# Editing an antibody against a Streptomyces DUF6415 protein

The target is a DUF6415 family natural product biosynthesis protein from Streptomyces, or possibly one domain of it.

Target sequence: MQDVAIALGLADMAPTGPTTRDVITRLRAHIEASLDGADRFVLTVPRTAHRRYIVSETIQHARSLIAAPVDQGDPAARLRLLAKAADHLSQYAQAYSIRRDGL

The site spans helical surfaces, including His50, Arg51, Tyr53 and Ile54, and a loop from Val45 to Ala49. The binder is an antibody Fv with a heavy chain (HC) and a light chain (LC).

Starting design: VH: QVQLVESGGGSVQPGRSLRLSCEASGFTFSSSDMHWVRQPPGKGLEWVSSIAKEGFVTAYADSVKGRFTISRDNARNSLYLQMNSLRLEDTAFYYCAKAKILDDLTPEVIDYWGQGTLVTVSS VL: QSVLTQPPSASGTPGQRVTISCSGSSSNIGAGYVYWYQQLPGTAPKLLIYRDNERPSGVPDRFSGSRSGTSASLAISGLRSEDEADYYCAAETEDPSRGGVFGTGTKVTVL

This is the structural model for those sequences.
Amino acid sequence: MQDVAIALGLADMAPTGPTTRDVITRLRAHIEASLDGADRFVLTVPRTAHRRYIVSETIQHARSLIAAPVDQGDPAARLRLLAKAADHLSQYAQAYSIRRDGL
Amino acid sequence: QVQLVESGGGSVQPGRSLRLSCEASGFTFSSSDMHWVRQPPGKGLEWVSSIAKEGFVTAYADSVKGRFTISRDNARNSLYLQMNSLRLEDTAFYYCAKAKILDDLTPEVIDYWGQGTLVTVSS
Amino acid sequence: QSVLTQPPSASGTPGQRVTISCSGSSSNIGAGYVYWYQQLPGTAPKLLIYRDNERPSGVPDRFSGSRSGTSASLAISGLRSEDEADYYCAAETEDPSRGGVFGTGTKVTVL
């Protein structure tokens, strides 16, 4: 995702201001858009698999990130966390689409 | 070829701390879940801790929760285990282990182990 | 506490078949996949069998695994001196927040 790459680049430059806020807002929207597919992906992972716990916790952490105010905390740390969460949730949602289509 | 090299073991008194390191090579470290598994001398294996490739999801055995902290540095291809408040029963070889996700539909499996580093906790 | 039980030892002569049992419960072997690890003397464990009965590349087909109910078994046919090692089963559990459970280990001796 281009926004993930932009966020990681911005995080390295001690980011502030409207550009940083815009990227944070877009990353939150990407996470929101991926939540349904990511939740459905969890249900395809066997109940005994350790990865089921990991994926479930990753989604829960992403929910906590987007529940926080846009301007809360250190912008660089927030950009890195949001970028990683957006990337992971989009991968889970895509994995669900592949599994659904392959059935 | 996959290599996992543990270091940081040694002898310490109960209540002290040690930090274990594991240097990884021969695979994409950032794409693998990582684990610590221990083996007391002459005994079987016990899972200790896991850290997800996602980087911030961790899991711990009940016997080490609150005392041990797993972490990773993907830029350095390194896995760490900070061991605080060490007890006699923590004496073991500590193995760094990598997991492979078999495919998007199956659970992960530990497929490679390091050679281990010995931690001895004694008075 | 959720520990898989294995016999402490097993032995055979070269060419024989040796089997190693792994006894668990409905909360581990009865619920999820079983794995087997070989630990040669003085070395790290090596993955031998995954998902009950599958072999990674490089593991000879004389190693086979099976699972039935709450038990699993590893069979070594055509036993060779290099098979002298400790063997551990492992299993997933109903609580995915844990990294699984290991067996007590079986030392295989080649006579």

Binder residues are marked HC or LC and numbered sequentially along each chain; unmarked residues belong to the target. All structures here are predictions, and binding outcomes are inferred from them, never measured. Each step is compared with the best design so far.

## Step 1: HC 33 and LC 93

What follows from changing HC aspartate 33 to glutamate and LC threonine 93 to arginine? The variant is predicted to bind far worse, with no reliable placement on the target. HC Asp33 in CDR-H1 forms a salt bridge with Arg51, while LC Thr93 in CDR-L3 grazes Thr48. Either longer side chain might disturb the fit.

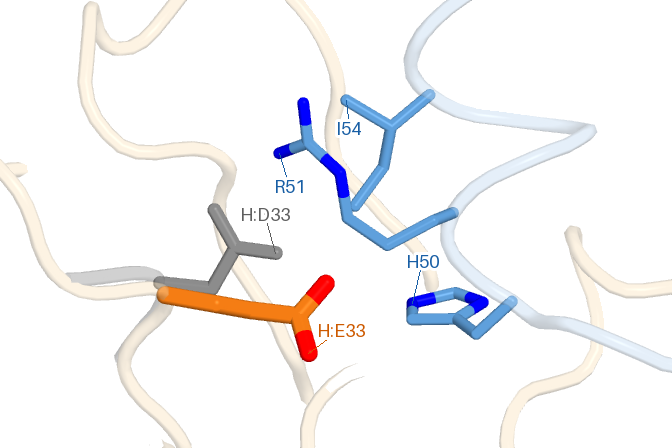
HC aspartate 33 to glutamate, overlaid on the earlier pose, shows the old side chain in gray, the new in orange, and His50, Arg51 and Ile54 in blue. These views use one predicted model apiece and draw its polar contacts as dashes; the text counts only contacts that most of the models share.

## Step 2: HC 57

How does HC valine 57 to glycine fare in CDR-H2? Predicted binding is far worse. The valine rests against Ile54 and Glu57, whereas glycine makes a backbone hydrogen bond to Thr58. New contacts elsewhere apparently cannot replace the lost nonpolar packing.

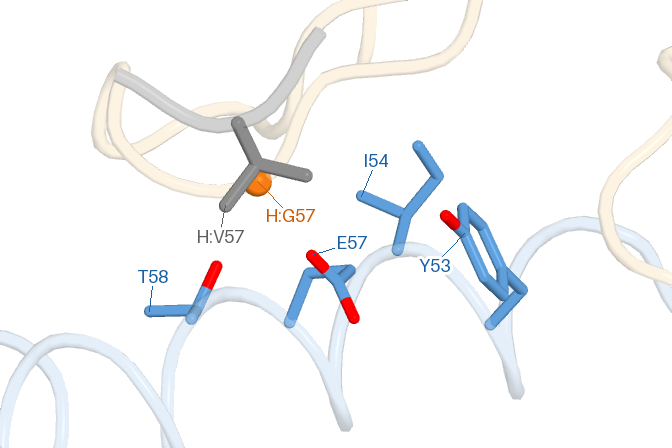
HC valine 57 to glycine appears with Ile54, Glu57 and Thr58.

## Step 3: HC 104 and LC 98

What about HC aspartate 104 to leucine with LC arginine 98 to lysine? This pair is predicted to bind worse. In CDR-H3, leucine turns glancing contacts with Phe41 and Ala95 into packing against Gln91 and Ala95. LC Lys98 keeps the backbone hydrogen bond to His50. However, HC Asp33 loses its salt bridge and HC Ala52 leaves Ile54, which may outweigh the gains.

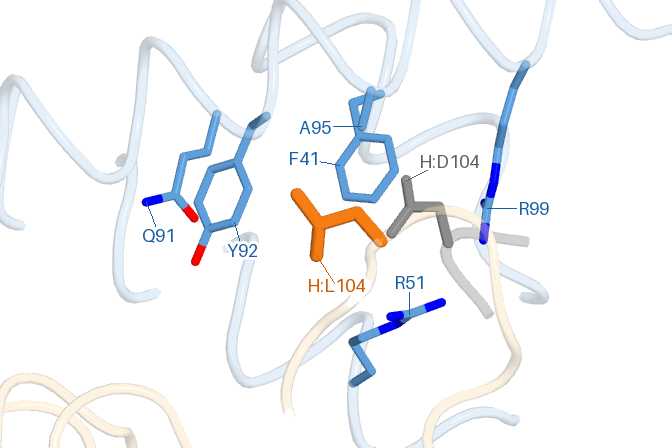
HC aspartate 104 to leucine appears with Phe41, Gln91 and Ala95.

## Step 4: LC 96

What does LC proline 96 to tyrosine do in CDR-L3? Binding is predicted to be far worse, and no dependable complex emerges. The proline lies against Tyr53 while its backbone hydrogen-bonds to His50, so a large ring may crowd this close approach.

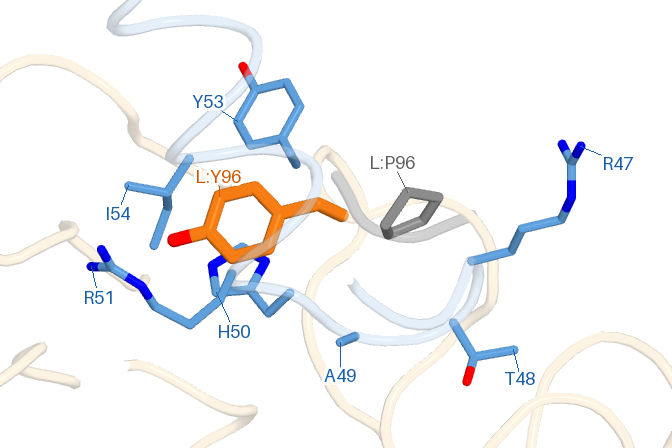
LC proline 96 to tyrosine is overlaid on the earlier pose near His50 and Tyr53.

## Step 5: HC 57 and LC 94

Suppose we change HC valine 57 to threonine and LC glutamate 94 to glutamine: what happens? Predicted binding becomes far worse, leaving the pose uncertain. Threonine brings a hydroxyl to the position contacting Ile54, and glutamine removes a negative charge that skims Arg47 and Thr48. Either could be costly.

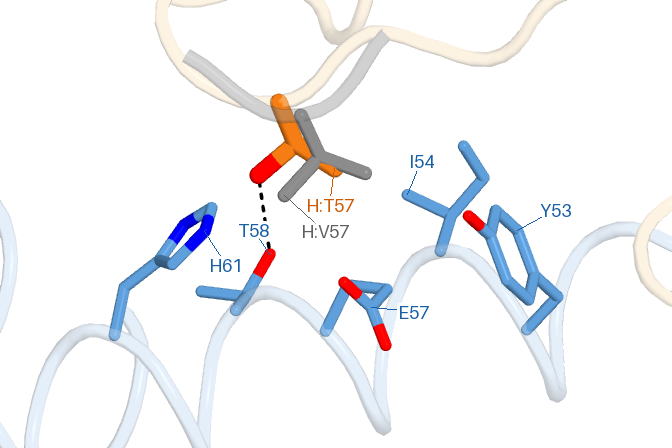
HC valine 57 to threonine appears with Ile54 and Glu57.

## Step 6: HC 59

Where does HC alanine 59 to asparagine lead? It is predicted to bind worse. This CDR-H2 alanine only brushes His50 and Tyr53, while asparagine presses against both. The added contact does not explain the loss, though burying a polar amide might.

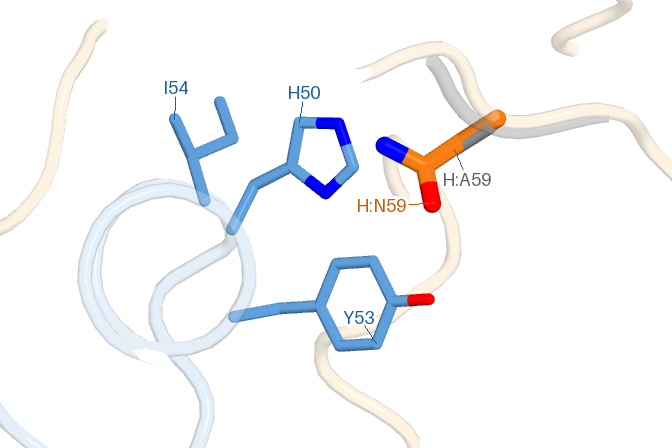
HC alanine 59 to asparagine appears with His50 and Tyr53.

## Step 7: HC 50

What comes of HC serine 50 to arginine, also in CDR-H2? The prediction is far worse binding, without a trustworthy pose. The small serine sits against the target's His50 and hydrogen-bonds to it. Long, charged arginine probably cannot fit there.

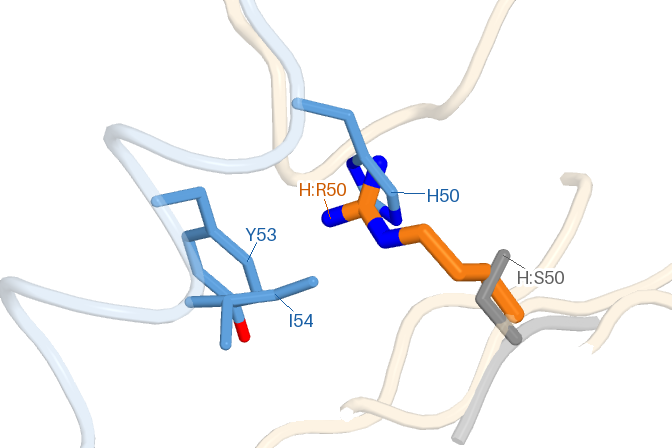
HC serine 50 to arginine is overlaid on the earlier pose near His50 and Ile54.

## Step 8: LC 96

How does the design respond to LC proline 96 to serine? It is predicted to bind better, and the edit is carried forward. Serine keeps the backbone hydrogen bond to His50 but gives up packing against Tyr53, which HC Val57 now contacts. A small, flexible residue may let the loops settle more comfortably.

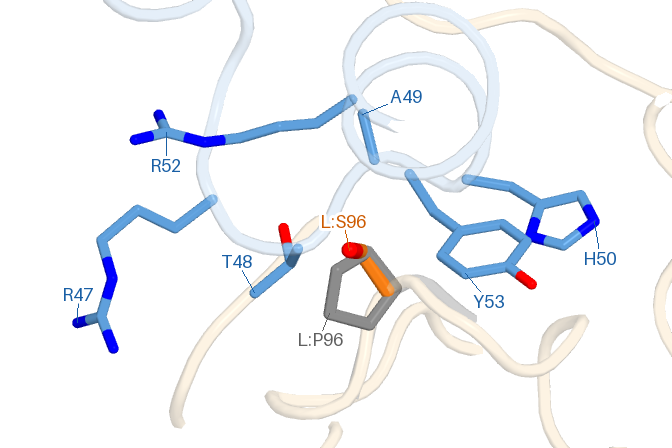
LC proline 96 to serine appears with His50 and Tyr53.

## Step 9: HC 56

Does HC phenylalanine 56 to tyrosine matter in CDR-H2? Predicted binding stays about the same, so the edit is not kept. Both rings lie against Thr58 and His61. Tyrosine adds a hydrogen bond to His88, which may merely replace one with water.

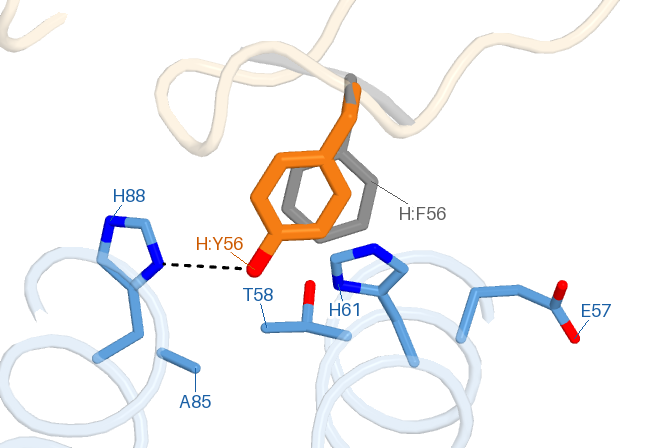
HC phenylalanine 56 to tyrosine appears with Thr58, His61 and His88.

## Step 10: HC 106 and LC 96

What results from HC threonine 106 to glutamine with LC serine 96 to tyrosine? The combination is predicted to bind far worse and cannot be placed reliably. HC Thr106 in CDR-H3 has no consistent contact, whereas LC Ser96 hydrogen-bonds to His50. Step 4 makes the tyrosine the likelier cause, although glutamine is not tested alone.

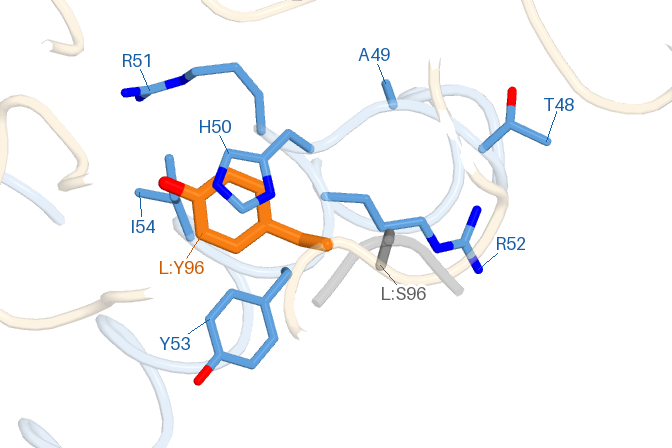
LC serine 96 to tyrosine is overlaid on the earlier pose near His50 and Tyr53.

## Step 11: HC 33

What is the effect of HC aspartate 33 to tyrosine? Far worse binding is predicted, with no convincing complex. A bulky, neutral ring cannot reproduce the salt bridge to Arg51. Together with step 1, this suggests that a short acid suits the position.

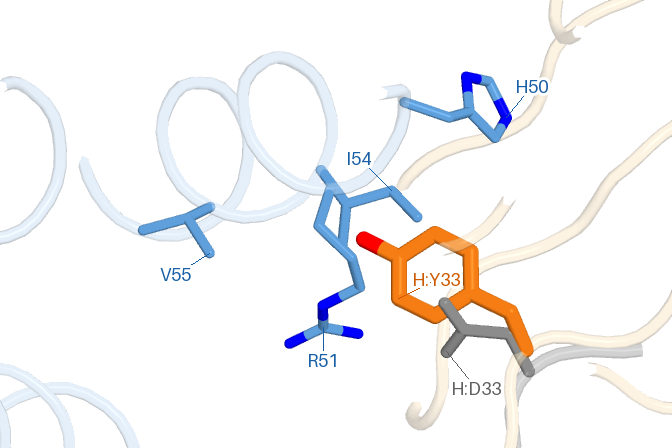
HC aspartate 33 to tyrosine is overlaid on the earlier pose near Arg51 and Ile54.

## Step 12: HC 106 and HC 107

How do HC threonine 106 to tyrosine and HC proline 107 to aspartate fare together? They are predicted to bind better, and both join the best design so far. Tyrosine reaches Phe41 and Val45, a nonpolar patch well suited to a ring. Aspartate trades proline's packing against Pro46 and Ala49 for faint contact with Ala49 and Arg51.

Nearby, HC Leu105 moves from Phe41 to Pro46, and HC Asp104 gains a backbone hydrogen bond to Arg99. CDR-H3 seems to reseat itself, and neither edit can take sole credit.

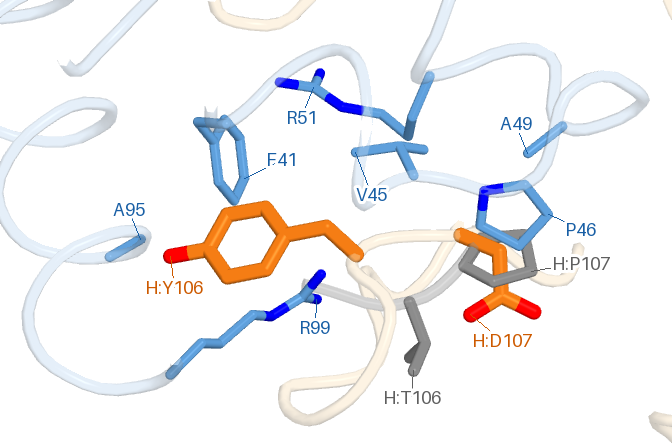
HC threonine 106 to tyrosine and HC proline 107 to aspartate appear with Phe41, Val45, Pro46 and Ala49.

## Step 13: HC 54 and LC 31

What happens with HC glutamate 54 to phenylalanine and LC alanine 31 to threonine? The design is predicted to bind far worse. In CDR-H2, phenylalanine retains contact with Thr58 and His88 and adds His61 and Lys84, but loses glutamate's salt bridge to Arg51 and hydrogen bond to Tyr92. In CDR-L1, threonine fits closer against Thr48. The missing polar bonds are a plausible cause, though the edits are not separated.

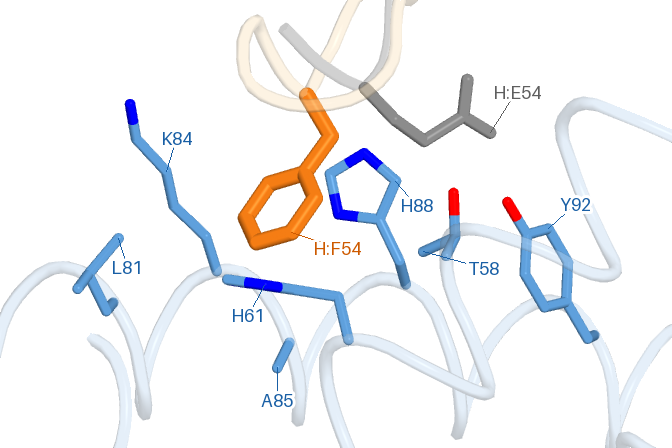
HC glutamate 54 to phenylalanine appears with Thr58, His61, Lys84, His88 and Tyr92.

## Step 14: HC 57 and HC 103

What about HC valine 57 to isoleucine with HC aspartate 103 to serine? Predicted binding is essentially unchanged, and neither edit is kept. Isoleucine preserves the packing against Ile54 and Glu57, though not Tyr53, consistent with a preference for branched nonpolar residues here. Serine, like aspartate, only grazes Arg99.

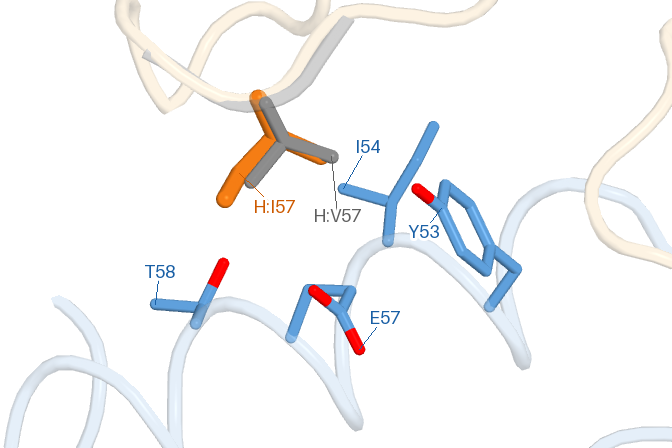
HC valine 57 to isoleucine appears with Tyr53, Ile54 and Glu57.

## Step 15: HC 106 and LC 93

Where do HC tyrosine 106 to leucine and LC threonine 93 to leucine take us? They give far worse predicted binding. HC Leu106 keeps Phe41 but exchanges Val45 for Arg99, while LC Leu93 still just skims Thr48. The ring may cover the patch better, but the LC edit could also contribute.

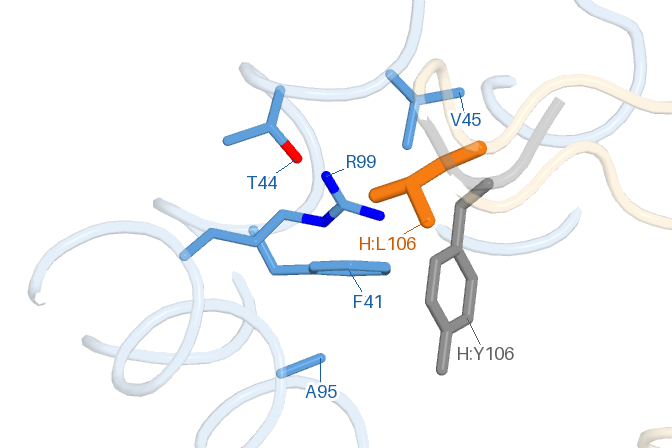
HC tyrosine 106 to leucine appears with Phe41, Val45 and Arg99.

## What this target wants

The best design overall comes from step 12 and carries LC Ser96, HC Tyr106 and HC Asp107. It is predicted to bind far better than the start, with a confidently modelled interface.

Final design: VH: QVQLVESGGGSVQPGRSLRLSCEASGFTFSSSDMHWVRQPPGKGLEWVSSIAKEGFVTAYADSVKGRFTISRDNARNSLYLQMNSLRLEDTAFYYCAKAKILDDLYDEVIDYWGQGTLVTVSS VL: QSVLTQPPSASGTPGQRVTISCSGSSSNIGAGYVYWYQQLPGTAPKLLIYRDNERPSGVPDRFSGSRSGTSASLAISGLRSEDEADYYCAAETEDSSRGGVFGTGTKVTVL

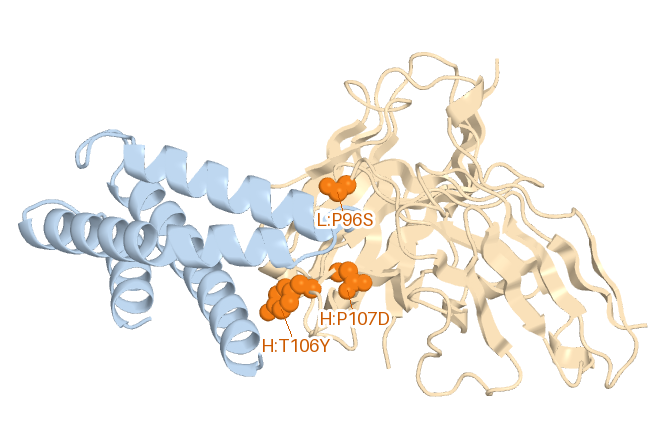
The final complex shows the target in pale blue, the binder in pale orange and the changed side chains as orange spheres.

The predictions favor acids around Arg51, with HC Asp33 and HC Glu54 supplying salt bridges. Near His50 they favor small residues: HC Ser50, HC Ala59 and LC Ser96. Ile54 appears to suit valine or isoleucine at HC 57, while His61 accepts phenylalanine or tyrosine at HC 56. They also favor HC Tyr106 over Phe41 and Val45, in combination with HC Asp107.

The same predictions argue against crowding His50, replacing the acids that hold Arg51, or putting glycine at HC 57. Extra contacts alone are a poor guide, especially when they come at the cost of a salt bridge.